Reshaping a nanobody against a Planctomycetia hydrogenase maturation protease

The surface this nanobody covered on the Planctomycetia hydrogenase maturation protease was mostly helical: a patch of leucine, tyrosine and isoleucine side chains, with glutamates, arginines and asparagines around it. The structures and binding effects described here were all a model's estimates, presumably sensible but never measured.

The target sequence: MRPTTETNQLGPSIEVQLSDVLEGHVCIVGIGNRHRCDDAAGPQVIDLRRSGTPGVWIDAGVAPENYLELIARAKPDTVLLVDAVDFGGSPGDCRITDINALETAAISTHAGSLRLLGEYLSIRNGVRPWVLAIQPQRIEMGEGLSEPVASTVGRIAVLLSDLLSNRG

The starting nanobody: QVQLQESGGGLVQAGGSLRLSCKASGITLSLYFMTWYRQAPGKERELVALINREGGSLTVDSVKGRFTISRDNVQNTVYLEMNNLKPEDTAVYYCNALDVETRREYWGQGTQVTVSS

Computed backbone of the complex, before any changes:
């Protein structure tokens, strides 16, 4: 009788992925419309950060371009954009991707402007932003996150707060 | 020698329009990431609009729908079309050219825009 072989393929957890990309001085930017249900995910992560957590935390709302000079002058080593993105996952799924790998057809609430923002920061600061994409369930007009997105947002806020506070 | 020369500023009444130009010599602007900044008295310099080499552009929220950045690579010039001007748009406007490979930066000396109420 031969033993059964399983493919033991473990992808990195979101905690490991965040730990790998967050280096040095960190700028976290929440992007989204607070009045469109799960599109509030990015701004809500900013709201839920633990008081006193290091780094620059920006609620950019629907206009991240208004904060480009603030971000650039902070001279961050890492820029993490947090945004609701339909990448075809299940609601509440999240992943980290390079801003230039974000497909145009994977609909961000900011219709491609994130790429130009990333280009500016890359040239100006030598920093290519990462995107923490959170899969929405609903983005119609309305208040409040869906349950799966709210769960993910809460977990991300705790993870970011812990990772940034425990660094040397 | 590299020079960026802004022009087209001046005094205009609220609701009016101006077109700023940034003409370059000593560099080929088609190879550069171009940005307009402004600085009002007593305030920090702020980004207004940017345009990449391919013509992709952004404007900040306070001027969205009123200002348009464009480039004319034949004339080696970048423009800022400013419509429906407001007193809060009063500032010195600066053109900036940024080399995408070396990150070397060039600034113009600025052009004054004054919007009267």
């Amino acid at each position: 009788m031969r033993p059964t072989t399983e493919t033991n393929q473990l992808g990195p957890s979101i905690e490991v992925q965040l730990s790998d990309v967050l280096e040095g001085h960190v700028c976290i930017v929440g992007i989204g419309n607070r009045h469109r249900c799960d599109d509030a995910a990015g701004p809500q992560v900013i709201d839920l950060r633990r008081s006193g957590t290091p780094g620059v935390w920006i609620d950019a709302g629907v206009a991240p371009e208004n904060y480009l000079e603030l971000i650039a002058r902070a001279k961050p080593d890492t820029v993490l954009l947090v945004d609701a993105v339909d990448f075809g996952g299940s609601p509440g799924d999240c992943r980290i991707t390079d801003i230039n790998a974000l497909e145009t057809a994977a609909i961000s609430t900011h219709a491609g402007s994130l790429r130009l923002l990333g280009e500016y920061l890359s040239i100006r600061n030598g920093v290519r932003p990462w995107v923490l994409a959170i899969q929405p369930q609903r983005i119609e007009m309305g208040e409040g996150l869906s349950e799966p997105v709210a769960s993910t947002v809460g977990r991300i806020a705790v993870l970011l707060s812990d990772l940034l506070s425990n660094r040397g | 020698q590299v020079q960026l020369q802004e022009s087209g500023g001046g005094l205009v009444q609220a609701g009016g329009s101006l077109r700023l130009s940034c003409k370059a010599s000593g560099i080929t602007l088609s190879l550069y990431f171009m940005t307009w900044y402004r600085q009002a008295p007593g305030k920090e310099r702020e980004l207004v609009a940017l345009i990449n080499r391919e013509g992709g552009s952004l404007t900040v929220d306070s001027v969205k729908g009123r200002f348009t950045i464009s480039r004319d690579n034949v004339q080696n010039t970048v423009y800022l079309e400013m419509n429906n001007l407001k007193p809060e748009d009063t500032a010195v406007y600066y053109c900036n050219a940024l080399d995408v490979e070396t990150r070397r930066e060039y600034w113009g000396q600025g052009t004054q825009v004054t919007v009267s109420s």

Numbering runs sequentially along each chain, without an antibody scheme. Each round modified the best design so far, the parent sequence.

The first round tried L98->E in CDR3, where the leucine lay against target I123 and R124. This binder was predicted to underperform the parent sequence badly, and could not be placed with confidence. The nearby arginine apparently could not compensate for putting a charge against isoleucine.

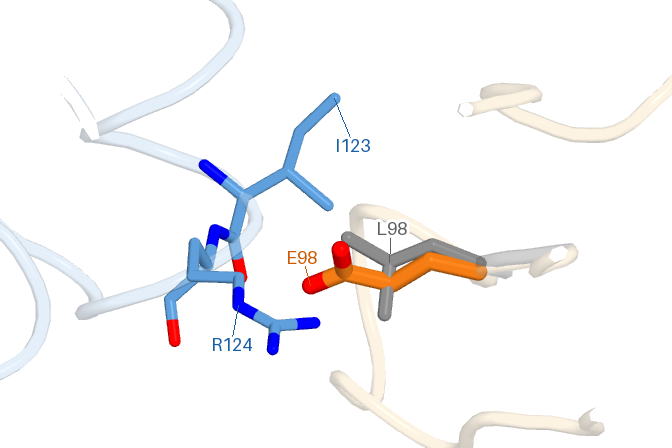
L98->E near target I123 and R124, with the old side chain gray, the new one orange and target residues blue. Each close-up shows one of several predicted models, with close polar atoms joined by dashes; the discussion ignores those that don't recur across predictions.

Next came E54->D + L98->Y + R103->F. E54 sat near target E119, while L98 and R103 both leaned on target I123, and R103 also hydrogen-bonded to the target's N125 backbone. Predicted affinity was severely compromised. No reliable pose emerged, leaving crowding at 98 and loss of that bond as untested explanations.

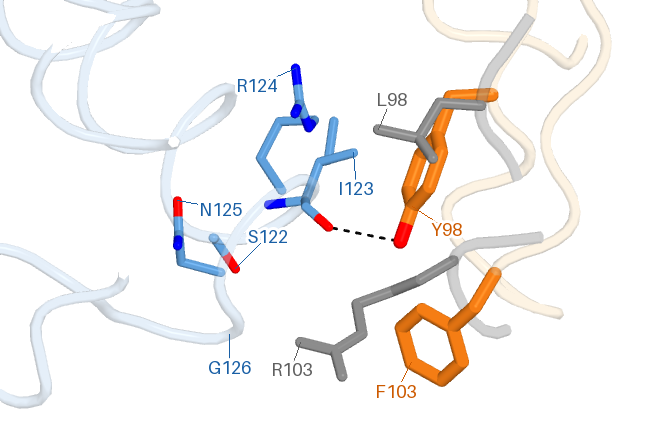
L98->Y + R103->F beside target residues S122 through G126.

F33->D altered a CDR1 ring that rested on target L116, E119, Y120 and I123. Once it was introduced, the modelled interaction weakened sharply, with no dependable complex. Aspartate probably both removed hydrophobic cover and repelled the target's E119.

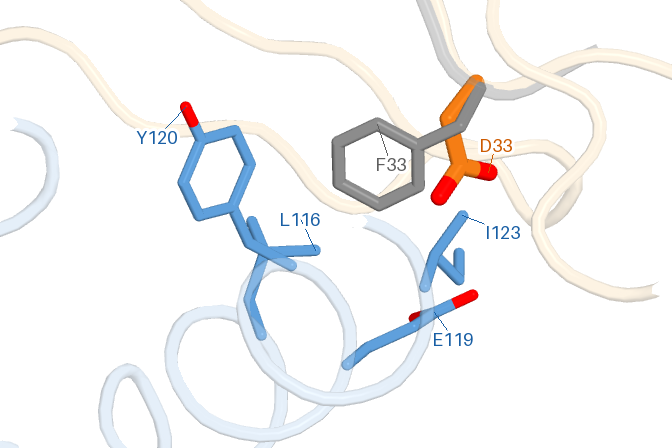
F33->D among target L116, E119, Y120 and I123.

L50->I + E54->D + L98->W revisited binder positions 54 and 98 and changed a CDR2 leucine that touched target L116 and Y120. The computed outlook was strongly negative, and the pose uncertain. Branching at 50 or bulk at 98 may have spoiled the fit.

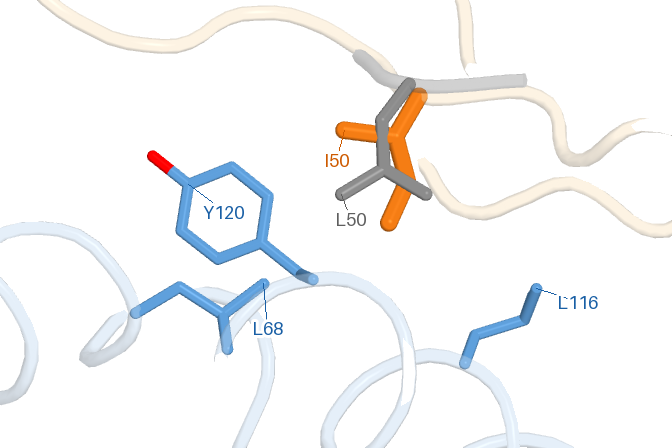
L50->I with target L68, L116 and Y120.

In F33->W + N52->D + N96->D, the CDR1 ring changed along with N52, which touched target L116 and hydrogen-bonded to E119, and N96, which grazed target R124. Predicted affinity sank below that of the parent sequence. D52 and D96 formed salt bridges to target R115 and R124, respectively, but W33 missed target L116, and D52 faced a like charge where there had been a hydrogen bond. Those costs seemingly outweighed the bridges.

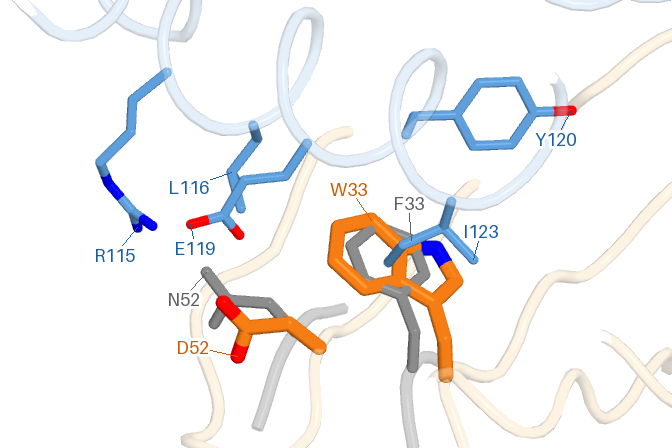
F33->W + N52->D with target R115, L116, E119, Y120 and I123.

L98->I + V100->T + R103->Y + E105->F reworked CDR3, where the first three residues contacted target I123 and E105 made a salt bridge to target R124. Computed binding strength shrank drastically. Without a trustworthy pose, the loss could not be traced to any one replacement.

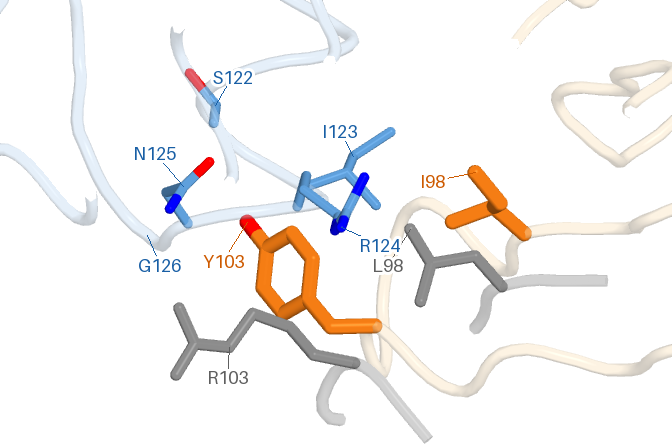
R103->Y + L98->I alongside target S122 through G126.

G56->P changed a CDR2 glycine that only brushed target L116. The variant was expected to bind far less well than the parent sequence, and its placement was unresolved. With so little contact at stake, proline's constraint on the loop backbone was a plausible cause.

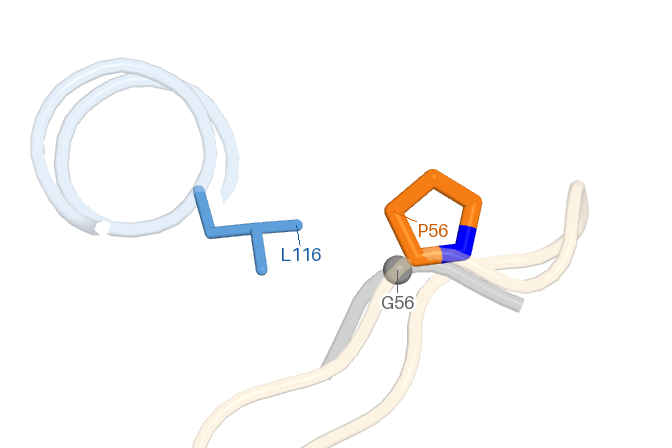
G56->P next to target L116.

Then came L58->F + T59->F + D99->E + E105->D. L58 lay on target E65, S113 and L116, T59 and D99 skimmed target E65 and I123, respectively, and E105 paired with target R124. Modelled affinity was heavily impaired, with no convincing pose. Two adjacent rings may have been too bulky, though the acidic replacements could also have contributed.

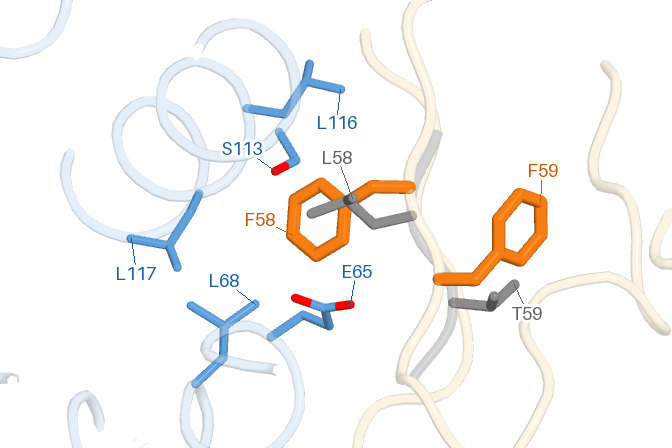
L58->F + T59->F near target E65, L68, S113, L116 and L117.

F33->M + T59->A + N96->D changed the ring on the hydrophobic patch and two residues in glancing contact with target E65 and R124. The predicted interaction persisted about unaltered, and the parent sequence was kept. M33 retained target E119, Y120 and I123 but not L116, while the other two stayed marginal. Methionine seemed a passable substitute, at least in this company.

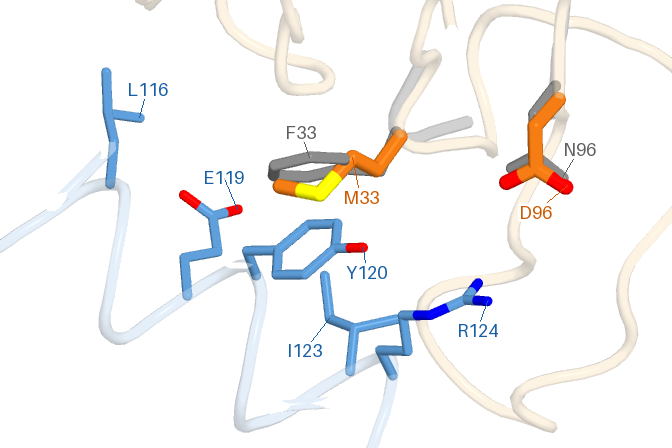
F33->M + N96->D with target L116, E119, Y120, I123 and R124.

The next round combined Y32->H + G56->S + L58->M + V100->K. Y32 had no steady contact, G56 grazed target L116, L58 covered target E65, S113 and L116, and V100 met target I123. The computed outlook was positive, and this became the parent sequence. Each new residue had the same contacts as its predecessor, so those did not explain the gain.

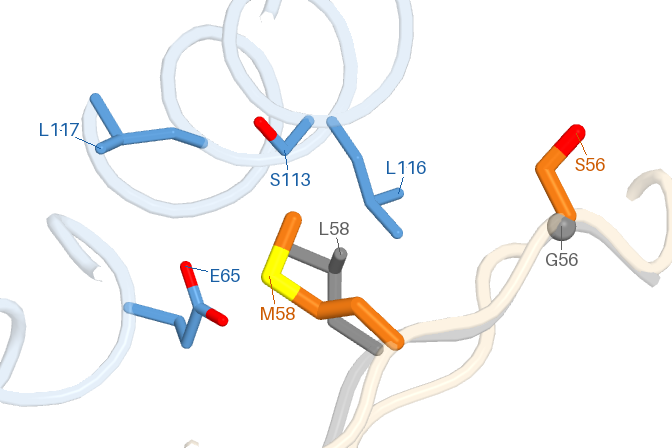
L58->M + G56->S beside target E65, S113, L116 and L117.

L98->E was then tried on this new background, where the leucine still met target I123 and R124. Predicted affinity fell far below that of the parent sequence. E98 kept target I123 but formed no salt bridge with R124, which also lost a hydrogen bond from binder Y37. This again suggested a site suited to a nonpolar side chain.

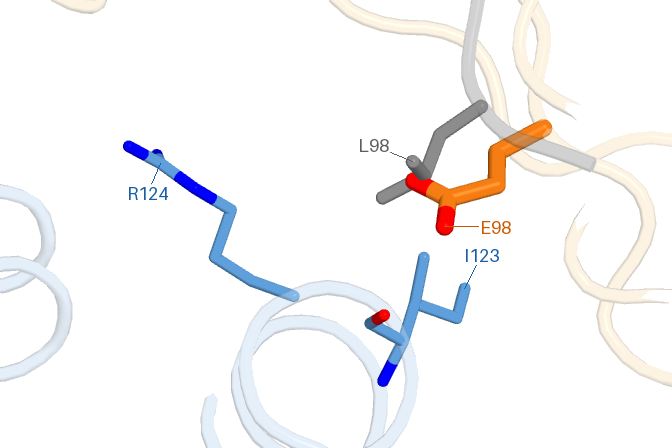
L98->E with target I123 and R124.

R53->L + M58->L + E105->Q changed an arginine with no steady contact, the methionine on target E65, S113 and L116, and a glutamate that by now scarcely reached target R124. Modelled binding strength grew, and all three were carried forward. The restored L58 kept the same partners, Q105 settled against target R124, and L98 gained target Y120, although binder L47 left target L68 and Y120. Closer CDR3 packing may have helped, but no replacement was isolated.

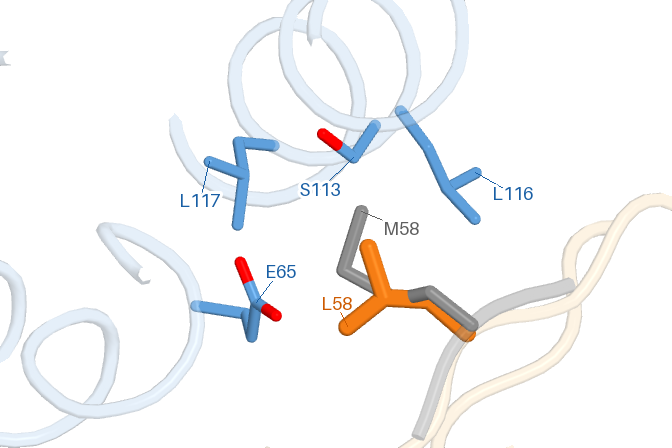
M58->L against target E65, S113, L116 and L117.

F33->S + L50->F + L58->N altered three residues that all touched target L116. This binder was predicted to trail the parent sequence by a wide margin, and had no credible pose. Two polar side chains and a larger ring probably dismantled the hydrophobic cluster around that leucine.

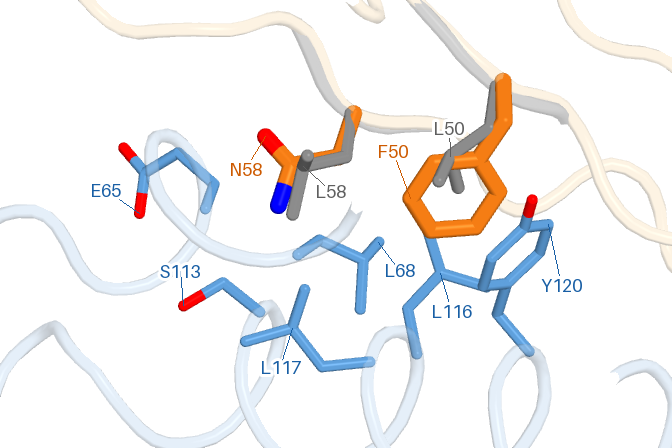
L58->N + L50->F near target E65, L68, S113, L116, L117 and Y120.

E54->N removed a negative charge lying close to the target's E119. Predicted affinity was reduced. N54 made no steady contact and binder N52 stopped packing against target E119, while binder L47 and V60 picked up target L68 and E65. Relieving an apparent repulsion did not pay, and the contacts gave no clear reason.

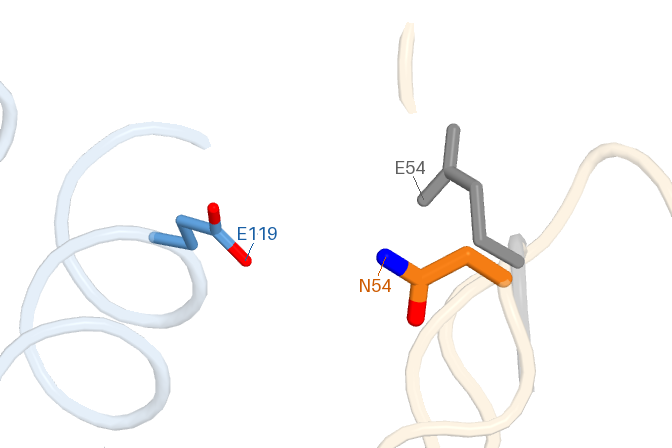
E54->N near target E119.

S56->D put a charge where serine lightly touched target L116. With it, the computed interaction stayed much the same, and serine was retained. The aspartate was equally peripheral, suggesting that this position tolerated small polar side chains, unlike the earlier proline.

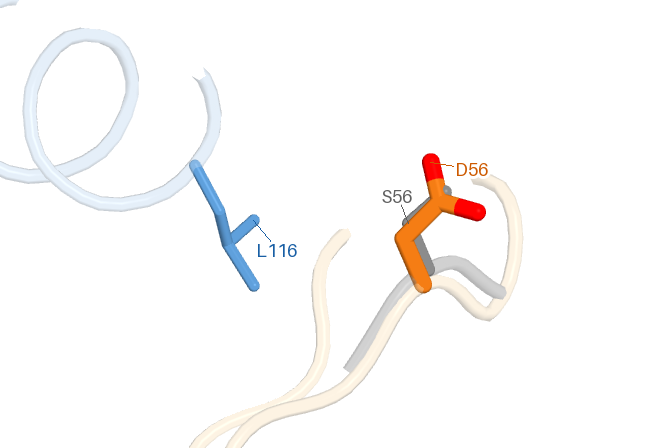
S56->D beside target L116.

L29->S replaced a CDR1 leucine that had no steady target contact. The predicted outlook was favorable, and the variant became the parent sequence. S29 also stayed off the target, but binder H32 now hydrogen-bonded to target E119 and packed against it and I123, while binder N52 lost its packing on that glutamate. The effect was presumably indirect, through a resettling of CDR1.

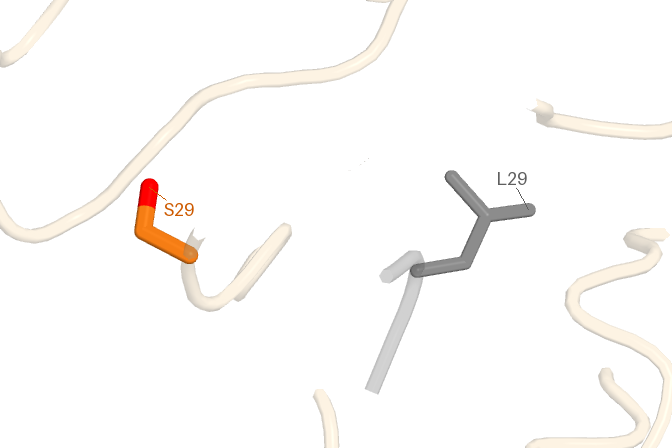
L29->S, with the old binder laid onto the new pose and no target residue close enough to draw.

L50->Q placed an amide where leucine touched target L116 and Y120. Expected affinity dropped far below that of the parent sequence. Q50 kept only target Y120, and hydrogen bonds vanished from binder Y37 to target R124 and from binder D61 to target N66, though binder R103 gained one to the target's I123 backbone. A polar group in this greasy spot probably disturbed the wider interface.

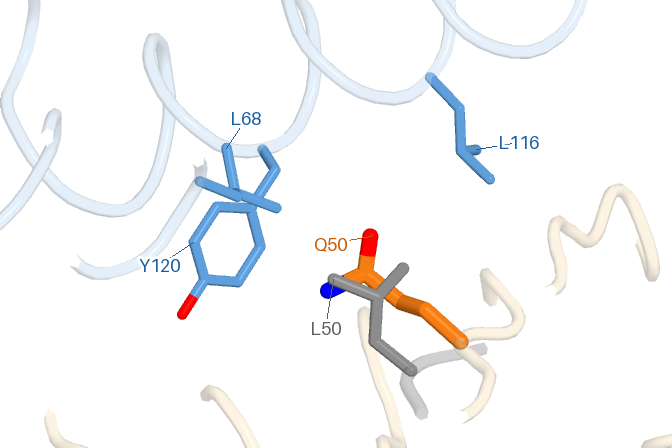
L50->Q among target L68, L116 and Y120.

F33->L + L58->F + R103->L changed the ring spanning target L116, E119, Y120 and I123, the leucine on target E65 and L116, and the arginine on target I123. Predicted binding strength shrank greatly, and no pose was reliable. The cause could not be separated, although both combinations containing F58 fared poorly.

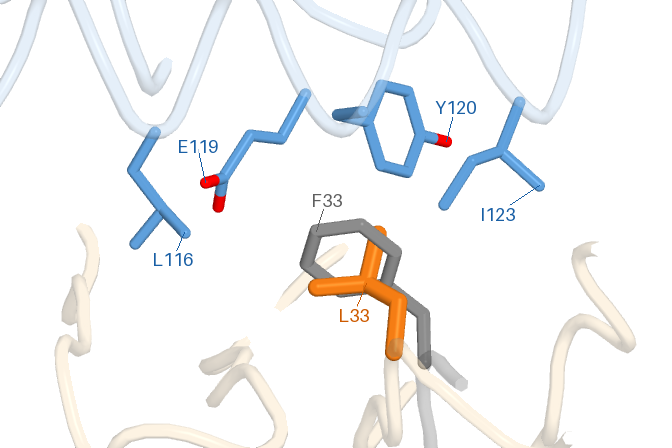
F33->L facing target L116, E119, Y120 and I123.

The best design overall carried L29->S + Y32->H + R53->L + G56->S + V100->K + E105->Q. It was predicted to bind far better than the start, with a confidently modelled interface.

Its sequence: QVQLQESGGGLVQAGGSLRLSCKASGITSSLHFMTWYRQAPGKERELVALINLEGSSLTVDSVKGRFTISRDNVQNTVYLEMNNLKPEDTAVYYCNALDKETRRQYWGQGTQVTVSS

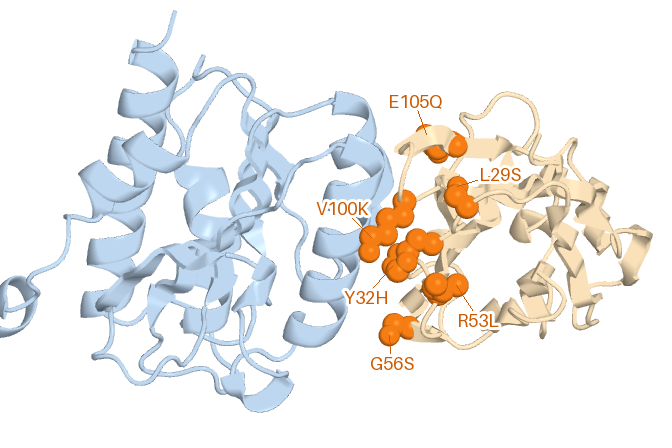
The final complex, with the target pale blue, the binder pale orange and side chains that differ from the start as orange spheres.

Against this target, the predictions favored closely fitted hydrophobic side chains at binder F33, L50, L58 and L98, together covering target L116, Y120 and I123. Single replacements supported this at 33, 50 and 98, and methionine was tolerated at 33 and 58 within combinations. Hydrogen bonds surrounded that core, from binder H32 and N52 to target E119, from framework Y37 to target E69, Y120 and R124, and from framework D61 to target N66.

Elsewhere on the binder, the predictions favored serine at 29, glutamate at 54 and a small residue at 56, and accommodated K100, R103 and Q105 against target I123 and R124. They argued against acidic or polar replacements in the core, proline at 56 and, less certainly, aromatic bulk at 50, 58 or 98. Preserving the packing appeared to matter more than adding salt bridges.